# Side chains at work in a gastrotropin minibinder

Target, rabbit gastrotropin: AFTGKFEMESEKNYDEFMKLLGLPSDVVEKSRNIKIVTEIKQDGQDFTWSHHYSGGQIMTNKFTIGKESEIQTFGGKKFKAVVNMEGGKVVANFPNYQHTSEIKGDKLVEVSSIGGVTYERVSKRLA

Starting binder: SKRMDLVNFFRKFRDVLAEEMKKMVKPGEEPKVKEFYDDFSEVIRRFKNGEISEEEFARGLIRVVAKYVKYMGGSAFRLFINDIIMMRQ

Predicted starting complex, target first:
Amino acid sequence: AFTGKFEMESEKNYDEFMKLLGLPSDVVEKSRNIKIVTEIKQDGQDFTWSHHYSGGQIMTNKFTIGKESEIQTFGGKKFKAVVNMEGGKVVANFPNYQHTSEIKGDKLVEVSSIGGVTYERVSKRLA
Amino acid sequence: SKRMDLVNFFRKFRDVLAEEMKKMVKPGEEPKVKEFYDDFSEVIRRFKNGEISEEEFARGLIRVVAKYVKYMGGSAFRLFINDIIMMRQ
């Protein structure tokens, strides 16, 4: 259901989300509207989830729904986390941060939340 | 300790970002890489020495990266911010 390749076409509340993190608007402008391609391979409950950024950076993580998995950040920090499936959404919960992903029609919709402030990214299917 | 783990991690991250900057700077902008490196290192030093809290450390690092985002590109900035969010978890 999630298997596919998706390119970001729009985002909501990026500026407000970055403002929550303490970033001035002029700095945020330089990072808005970058190209992000998300490639997902789903095999049952096993996921390989990759983000390809316009600067050439690639982030890949593998996880199994409902099981503790090791997640790695760009800087190489490793976390143990349990990613769940809830109502058709892939959900990752952390003490102060939530990320959800779902397929709506032919699009990938990702939502990130901190302290009641949400950021939404919508990506169109490329394949 | 957690404090020293964070210090060591962000020293490595500083080096990664400095290398990204080297790829992006134009002729005449090379000193900006050293300026970034030194500014980032100073925030780490303050955290290592107990002069600032973990929260102040995160904010300070964000401010340094934000100051130099012109020279490293928006993708690197977004990846750095994601790492900061996750470090607070």
């Amino acid at each position: 259901a999630f298997t596919g390749k998706f390119e970001m076409e729009s985002e909501k509340n990026y500026d407000e989300f970055m403002k929550l993190l303490g970033l001035p608007s002029d700095v945020v402008e330089k990072s808005r509207n970058i190209k992000i391609v998300t490639e997902i391979k789903q095999d049952g409950q096993d996921f390989t989830w990759s983000h390809h950024y316009s600067g050439g950076q690639i982030m890949t993580n593998k996880f199994t729904i409902g099981k503790e998995s090791e997640i790695q950040t760009f800087g190489g920090k490793k976390f143990k986390a349990v990613v769940n499936m809830e109502g058709g959404k892939v959900v990752a919960n952390f003490p102060n941060y939530q990320h959800t992903s779902e397929i709506k029609g032919d699009k990938l919709v990702e939502v990130s939340s901190i302290g009641g402030v949400t950021y939404e990214r919508v990506s169109k299917r490329l394949a | 300790s957690k404090r020293m783990d964070l210090v060591n991690f962000f020293r490595k991250f500083r080096d990664v970002l400095a290398e990204e900057m080297k790829k992006m700077v134009k002729p005449g902008e090379e000193p900006k890489v050293k300026e970034f490196y030194d500014d980032f290192s100073e925030v780490i030093r303050r955290f290592k020495n107990g002069e600032i809290s973990e929260e102040e450390f995160a904010r300070g690092l964000i401010r340094v990266v934000a100051k130099y985002v012109k020279y490293m590109g928006g993708s690197a900035f977004r990846l750095f911010i994601n790492d900061i969010i996750m470090m607070r978890q």

All structures and binding effects here are computed, not measured.

## Mutant 1

Q: Rate binder edits S75Q and L79V: helpful, harmful or neutral?

A: Neutral, as predicted, so the starting design remains the current lead. In helix 4, Q75 loses target Y53 and S54 but still hydrogen-bonds to G55. The shorter V79 loses target M59 while keeping Y53, Q57 and F74, which may be packing enough.

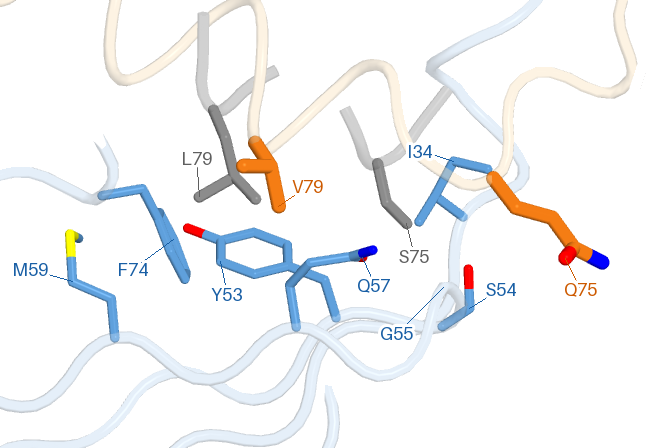
L79V and S75Q (old side chains gray, new orange) beside target Y53, S54, M59 and F74 (blue). Throughout, dashed lines are the polar contacts of just the one model drawn; the text goes by what most predictions agree on, which may be fewer bonds.

## Mutant 2

Q: What are R63F and M86I likely to do to binding?

A: Likely enhance it, and both carry forward. F63 in helix 3 rests against target G22, where arginine had no lasting contact. I86 in helix 4 gives up target T73 but stays among the aromatic F79, F94 and Y97. Neither edit can be credited alone.

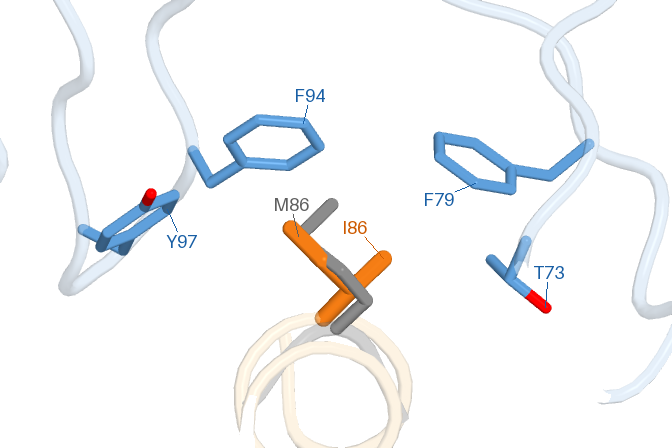
M86I beside target T73, F79, F94 and Y97.

## Mutant 3

Q: How do F9M and V16F affect the thermodynamic favourability of binding?

A: It is predicted to be about the same, so the current lead stands. In helix 1, M9 meets target G75 and K77 as phenylalanine did, and F16 adds target Q57 to F74. Binder S75 trades hydrogen bonds with target S54 and G55 for one with Q57.

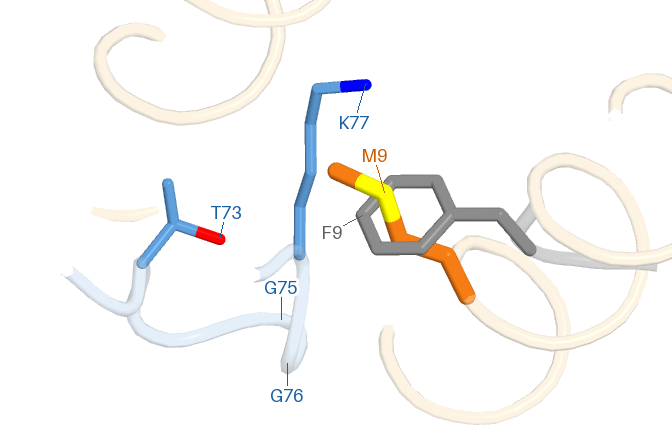
F9M beside target T73, G75, G76 and K77.

## Mutant 4

Q: Rate F63N, A66Y, R78S and Q89Y: helpful, harmful or neutral?

A: Very harmful in the prediction, and none is kept. The mutant cannot be placed reliably, so its contacts are unknown. Serine cannot reproduce the salt bridge from R78 in helix 4 to target E11. Tyrosines might also crowd target V27, beside binder A66, or target N96 and Y97, beside the binder's terminal Q89.

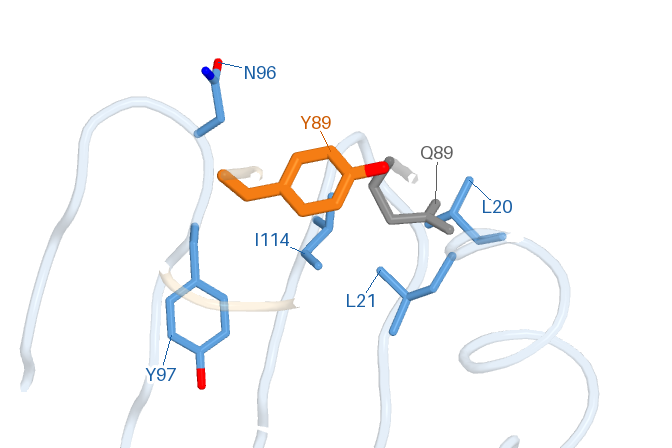
Q89Y near target L21, N96 and Y97, with the old binder overlaid on the new pose.

## Mutant 5

Q: What are F9M and M24V likely to do to binding?

A: Likely diminish it, so both are dropped. M9 keeps target G75 and K77, and position 24 in helix 1 has no stable contact either way. The edited sites do not explain the decline, though other binder residues lose contacts with target L23, V27 and S54.

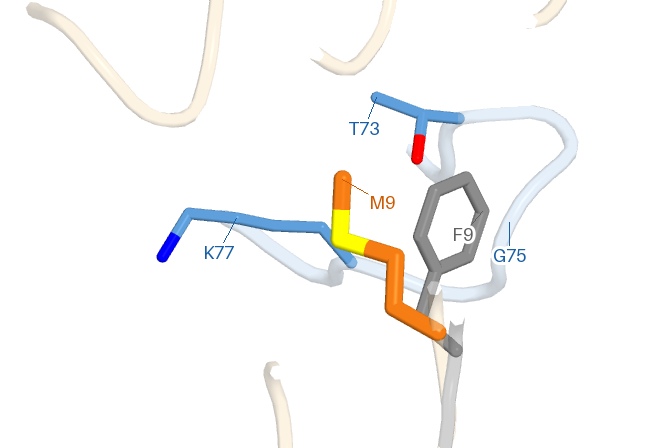
F9M near target T73, G75 and K77, with the old binder overlaid on the new pose.

## Mutant 6

Q: How do D83S and Q89W affect the favourability of binding?

A: It is computed to fall sharply, and the current lead stays. No dependable bound structure emerges. In the lead, D83 in helix 4 hydrogen-bonds to target T73 and the backbone of F74 and G75, and binder Q89 to the backbone of target N96 and Y97. Serine may be too short, tryptophan too bulky, or both.

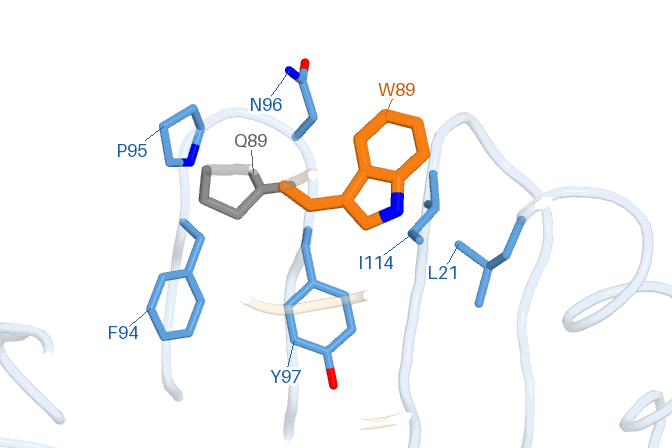
Q89W beside target F94, P95, N96 and Y97.

## Mutant 7

Q: Rate F9M, K12N, F77V and I86M: helpful, harmful or neutral?

A: Very helpful by prediction, making this the current lead. M9 and the restored M86 both add target T73. N12 in helix 1 hydrogen-bonds to the backbone of target G75, where lysine had no lasting partner. V77 in helix 4 keeps target S31 and exchanges L23 and V27 for K30. A closer fit around target T73 and G75 may contribute, but no edit is isolated.

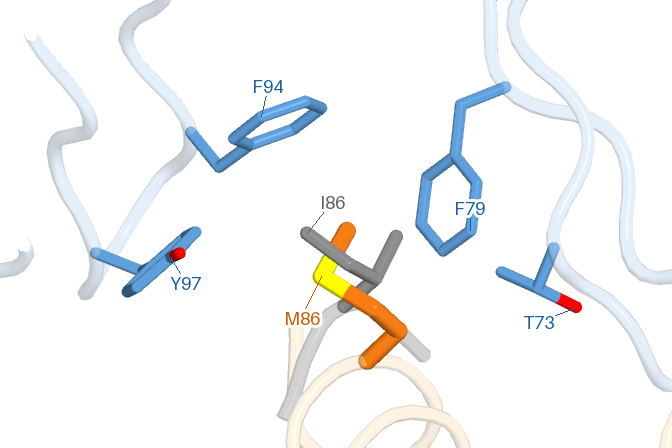
I86M beside target T73, F79, F94 and Y97.

## Mutant 8

Q: What are F13M, R46K, F63R and G73S likely to do to binding?

A: Likely very little, and none is kept. M13 in helix 1 holds target F74 but loses G75. Binder positions 46 and 63 have no stable contact before or after, and loop position 73 only grazes target K30.

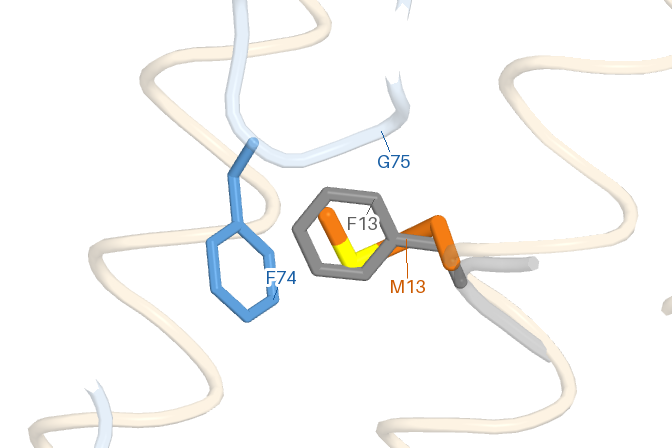
F13M beside target F74 and G75.

## Mutant 9

Q: How is the favourability of binding affected by F13H, E20T, R78I and I81L?

A: It is predicted to drop steeply, so the current lead holds. I78 still packs against the target but loses the salt bridge to E11 and hydrogen bonds to S31 and Y119. L81 loses target M18, H13 loses target G75, and position 20 stays peripheral. Leaving polar target groups unpartnered around I78 is a plausible cause.

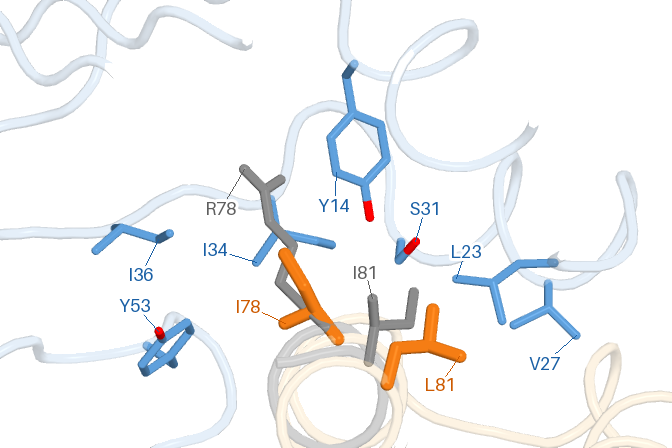
R78I and I81L among target Y14, L23, V27, S31 and Y53.

## Mutant 10

Q: Rate F13Q and M86F: helpful, harmful or neutral?

A: Neutral as modelled, and neither is kept. Q13 only brushes target F74 and G75, where phenylalanine packed. F86 retains methionine's target partners, suggesting that this largely aromatic patch accepts several hydrophobic shapes.

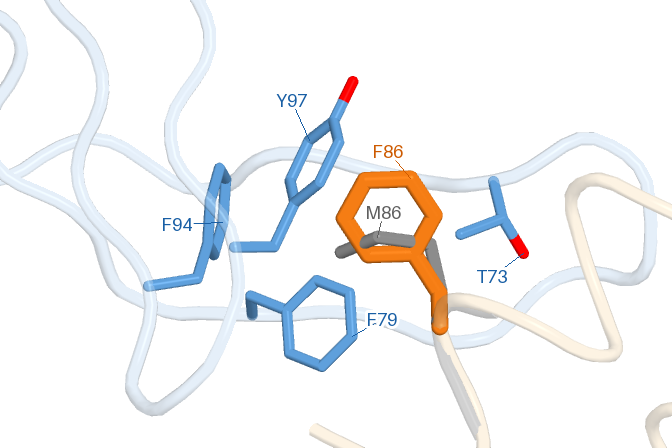
M86F beside target T73, F79, F94 and Y97.

## Mutant 11

Q: What are G74V and M87Q likely to do to binding?

A: Likely diminish it greatly, so both are dropped. At the start of helix 4, V74 presses on target K30 and I34, which glycine only skimmed, while position 87 stays marginal to target K77. Binder N12 and V16 lose their contacts with target G75 and F74. Valine's bulk or restricted backbone may shift the binder.

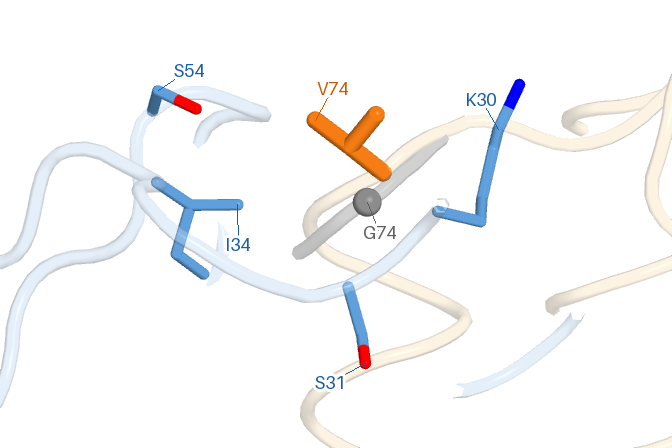
G74V beside target K30, S31, I34 and S54.

## Mutant 12

Q: How do K70H and R88L affect the favourability of binding?

A: It is essentially unaffected in the prediction, and the current lead stays. Loop position 70 grazes target K30 either way. L88 in helix 4 loses arginine's hydrogen bond to the backbone of target L21, which appears dispensable.

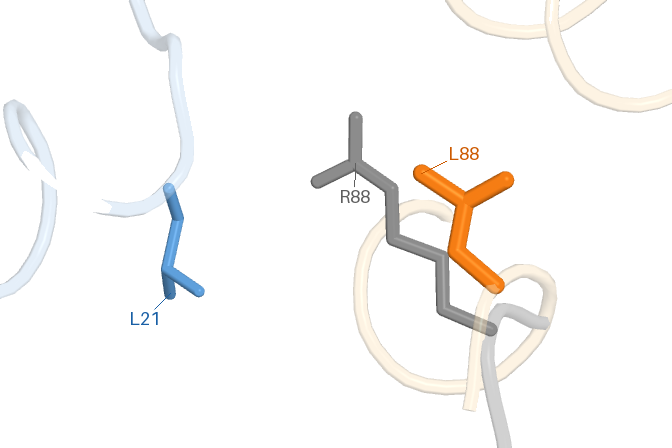
R88L beside target L21.

## Mutant 13

Q: Rate F13M and R78Y: helpful, harmful or neutral?

A: Predicted neutral, so neither carries forward. M13 again keeps target F74. Y78 loses the salt bridge to target E11, but hydrogen-bonds to target Y119 and R121 and removes a positive charge near the latter. Set against mutants 4 and 9, this suggests that reach and hydrogen bonding matter more here than charge.

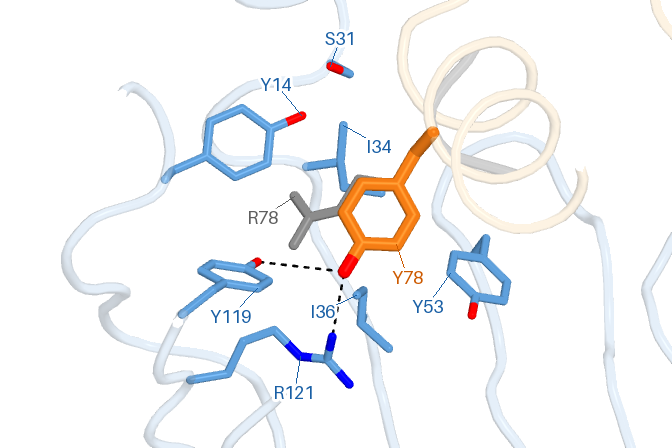
R78Y among target I34, I36, Y53, Y119 and R121.

## Mutant 14

Q: What are F13I and V16F likely to do to binding?

A: Likely enhance it slightly, and this becomes the current lead. I13 keeps target F74 and G75, while the larger F16 reaches target Q57 as well as F74. V16F brought no net gain in mutant 3, so any benefit may depend on its neighbours.

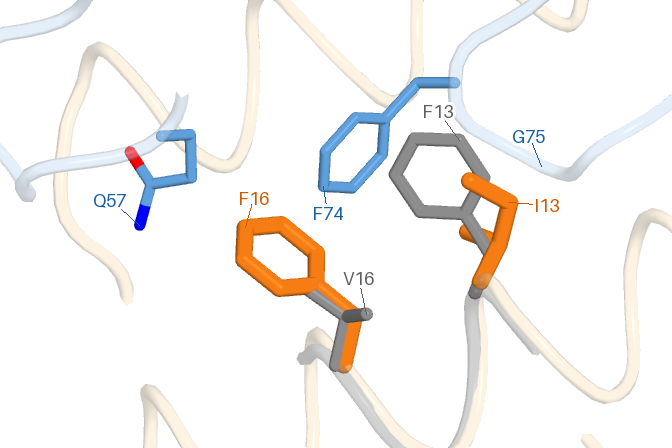
F13I and V16F beside target Q57, F74 and G75.

## Mutant 15

Q: How do L6W and L79Y affect the favourability of binding?

A: It is predicted to go down, and neither is kept. W6 in helix 1 adds target F79, and binder Y79 adds target M59 and a hydrogen bond to the Q57 backbone. However, binder S75, R78 and D83 lose contacts with target Y53, S31 and T73, respectively. The larger rings may unsettle helix 4.

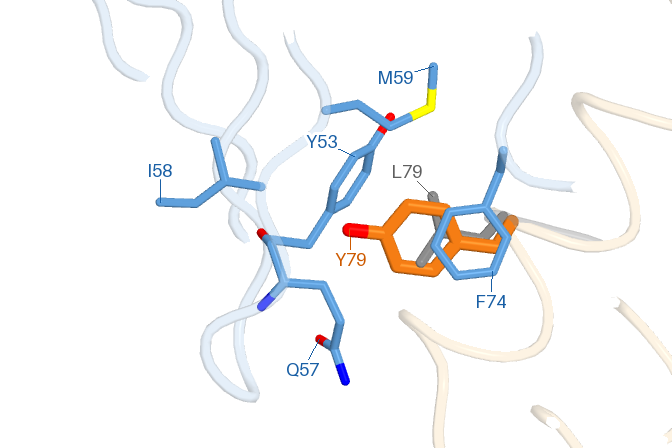
L79Y beside target Y53, Q57, M59 and F74.

## What the predictions favour

Mutant 14 is the overall best, predicted to bind far better than the start. It carries F9M, K12N, F13I, V16F, R63F and F77V.

Final binder: SKRMDLVNMFRNIRDFLAEEMKKMVKPGEEPKVKEFYDDFSEVIRRFKNGEISEEEFARGLIFVVAKYVKYMGGSAVRLFINDIIMMRQ

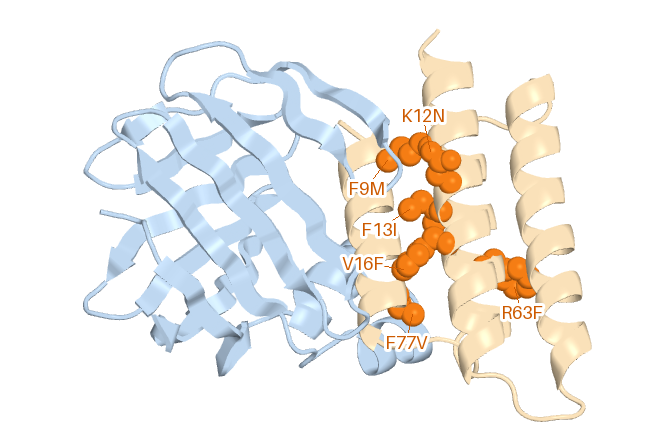
The final complex, with the target pale blue, the binder pale orange and side chains that differ from the start as orange spheres.

Binder helix 4 carries most of the interface. The predictions favour a long hydrogen-bonding side chain, arginine or tyrosine, at 78, and a hydrophobic one at 86 against target F79, F94 and Y97. Every lead retains L79, I81 and I85 for packing, and D83 and Q89 for hydrogen bonds to the target backbone. In helix 1, the favoured combination sets hydrophobic M9, I13 and F16, with polar N12, around target F74 and G75.

The predictions argue against serine or isoleucine at binder position 78, valine in place of G74, a shortened D83, and large aromatic rings at 79 or 89. Each warning comes from combined edits, so the blame on any one position remains an inference.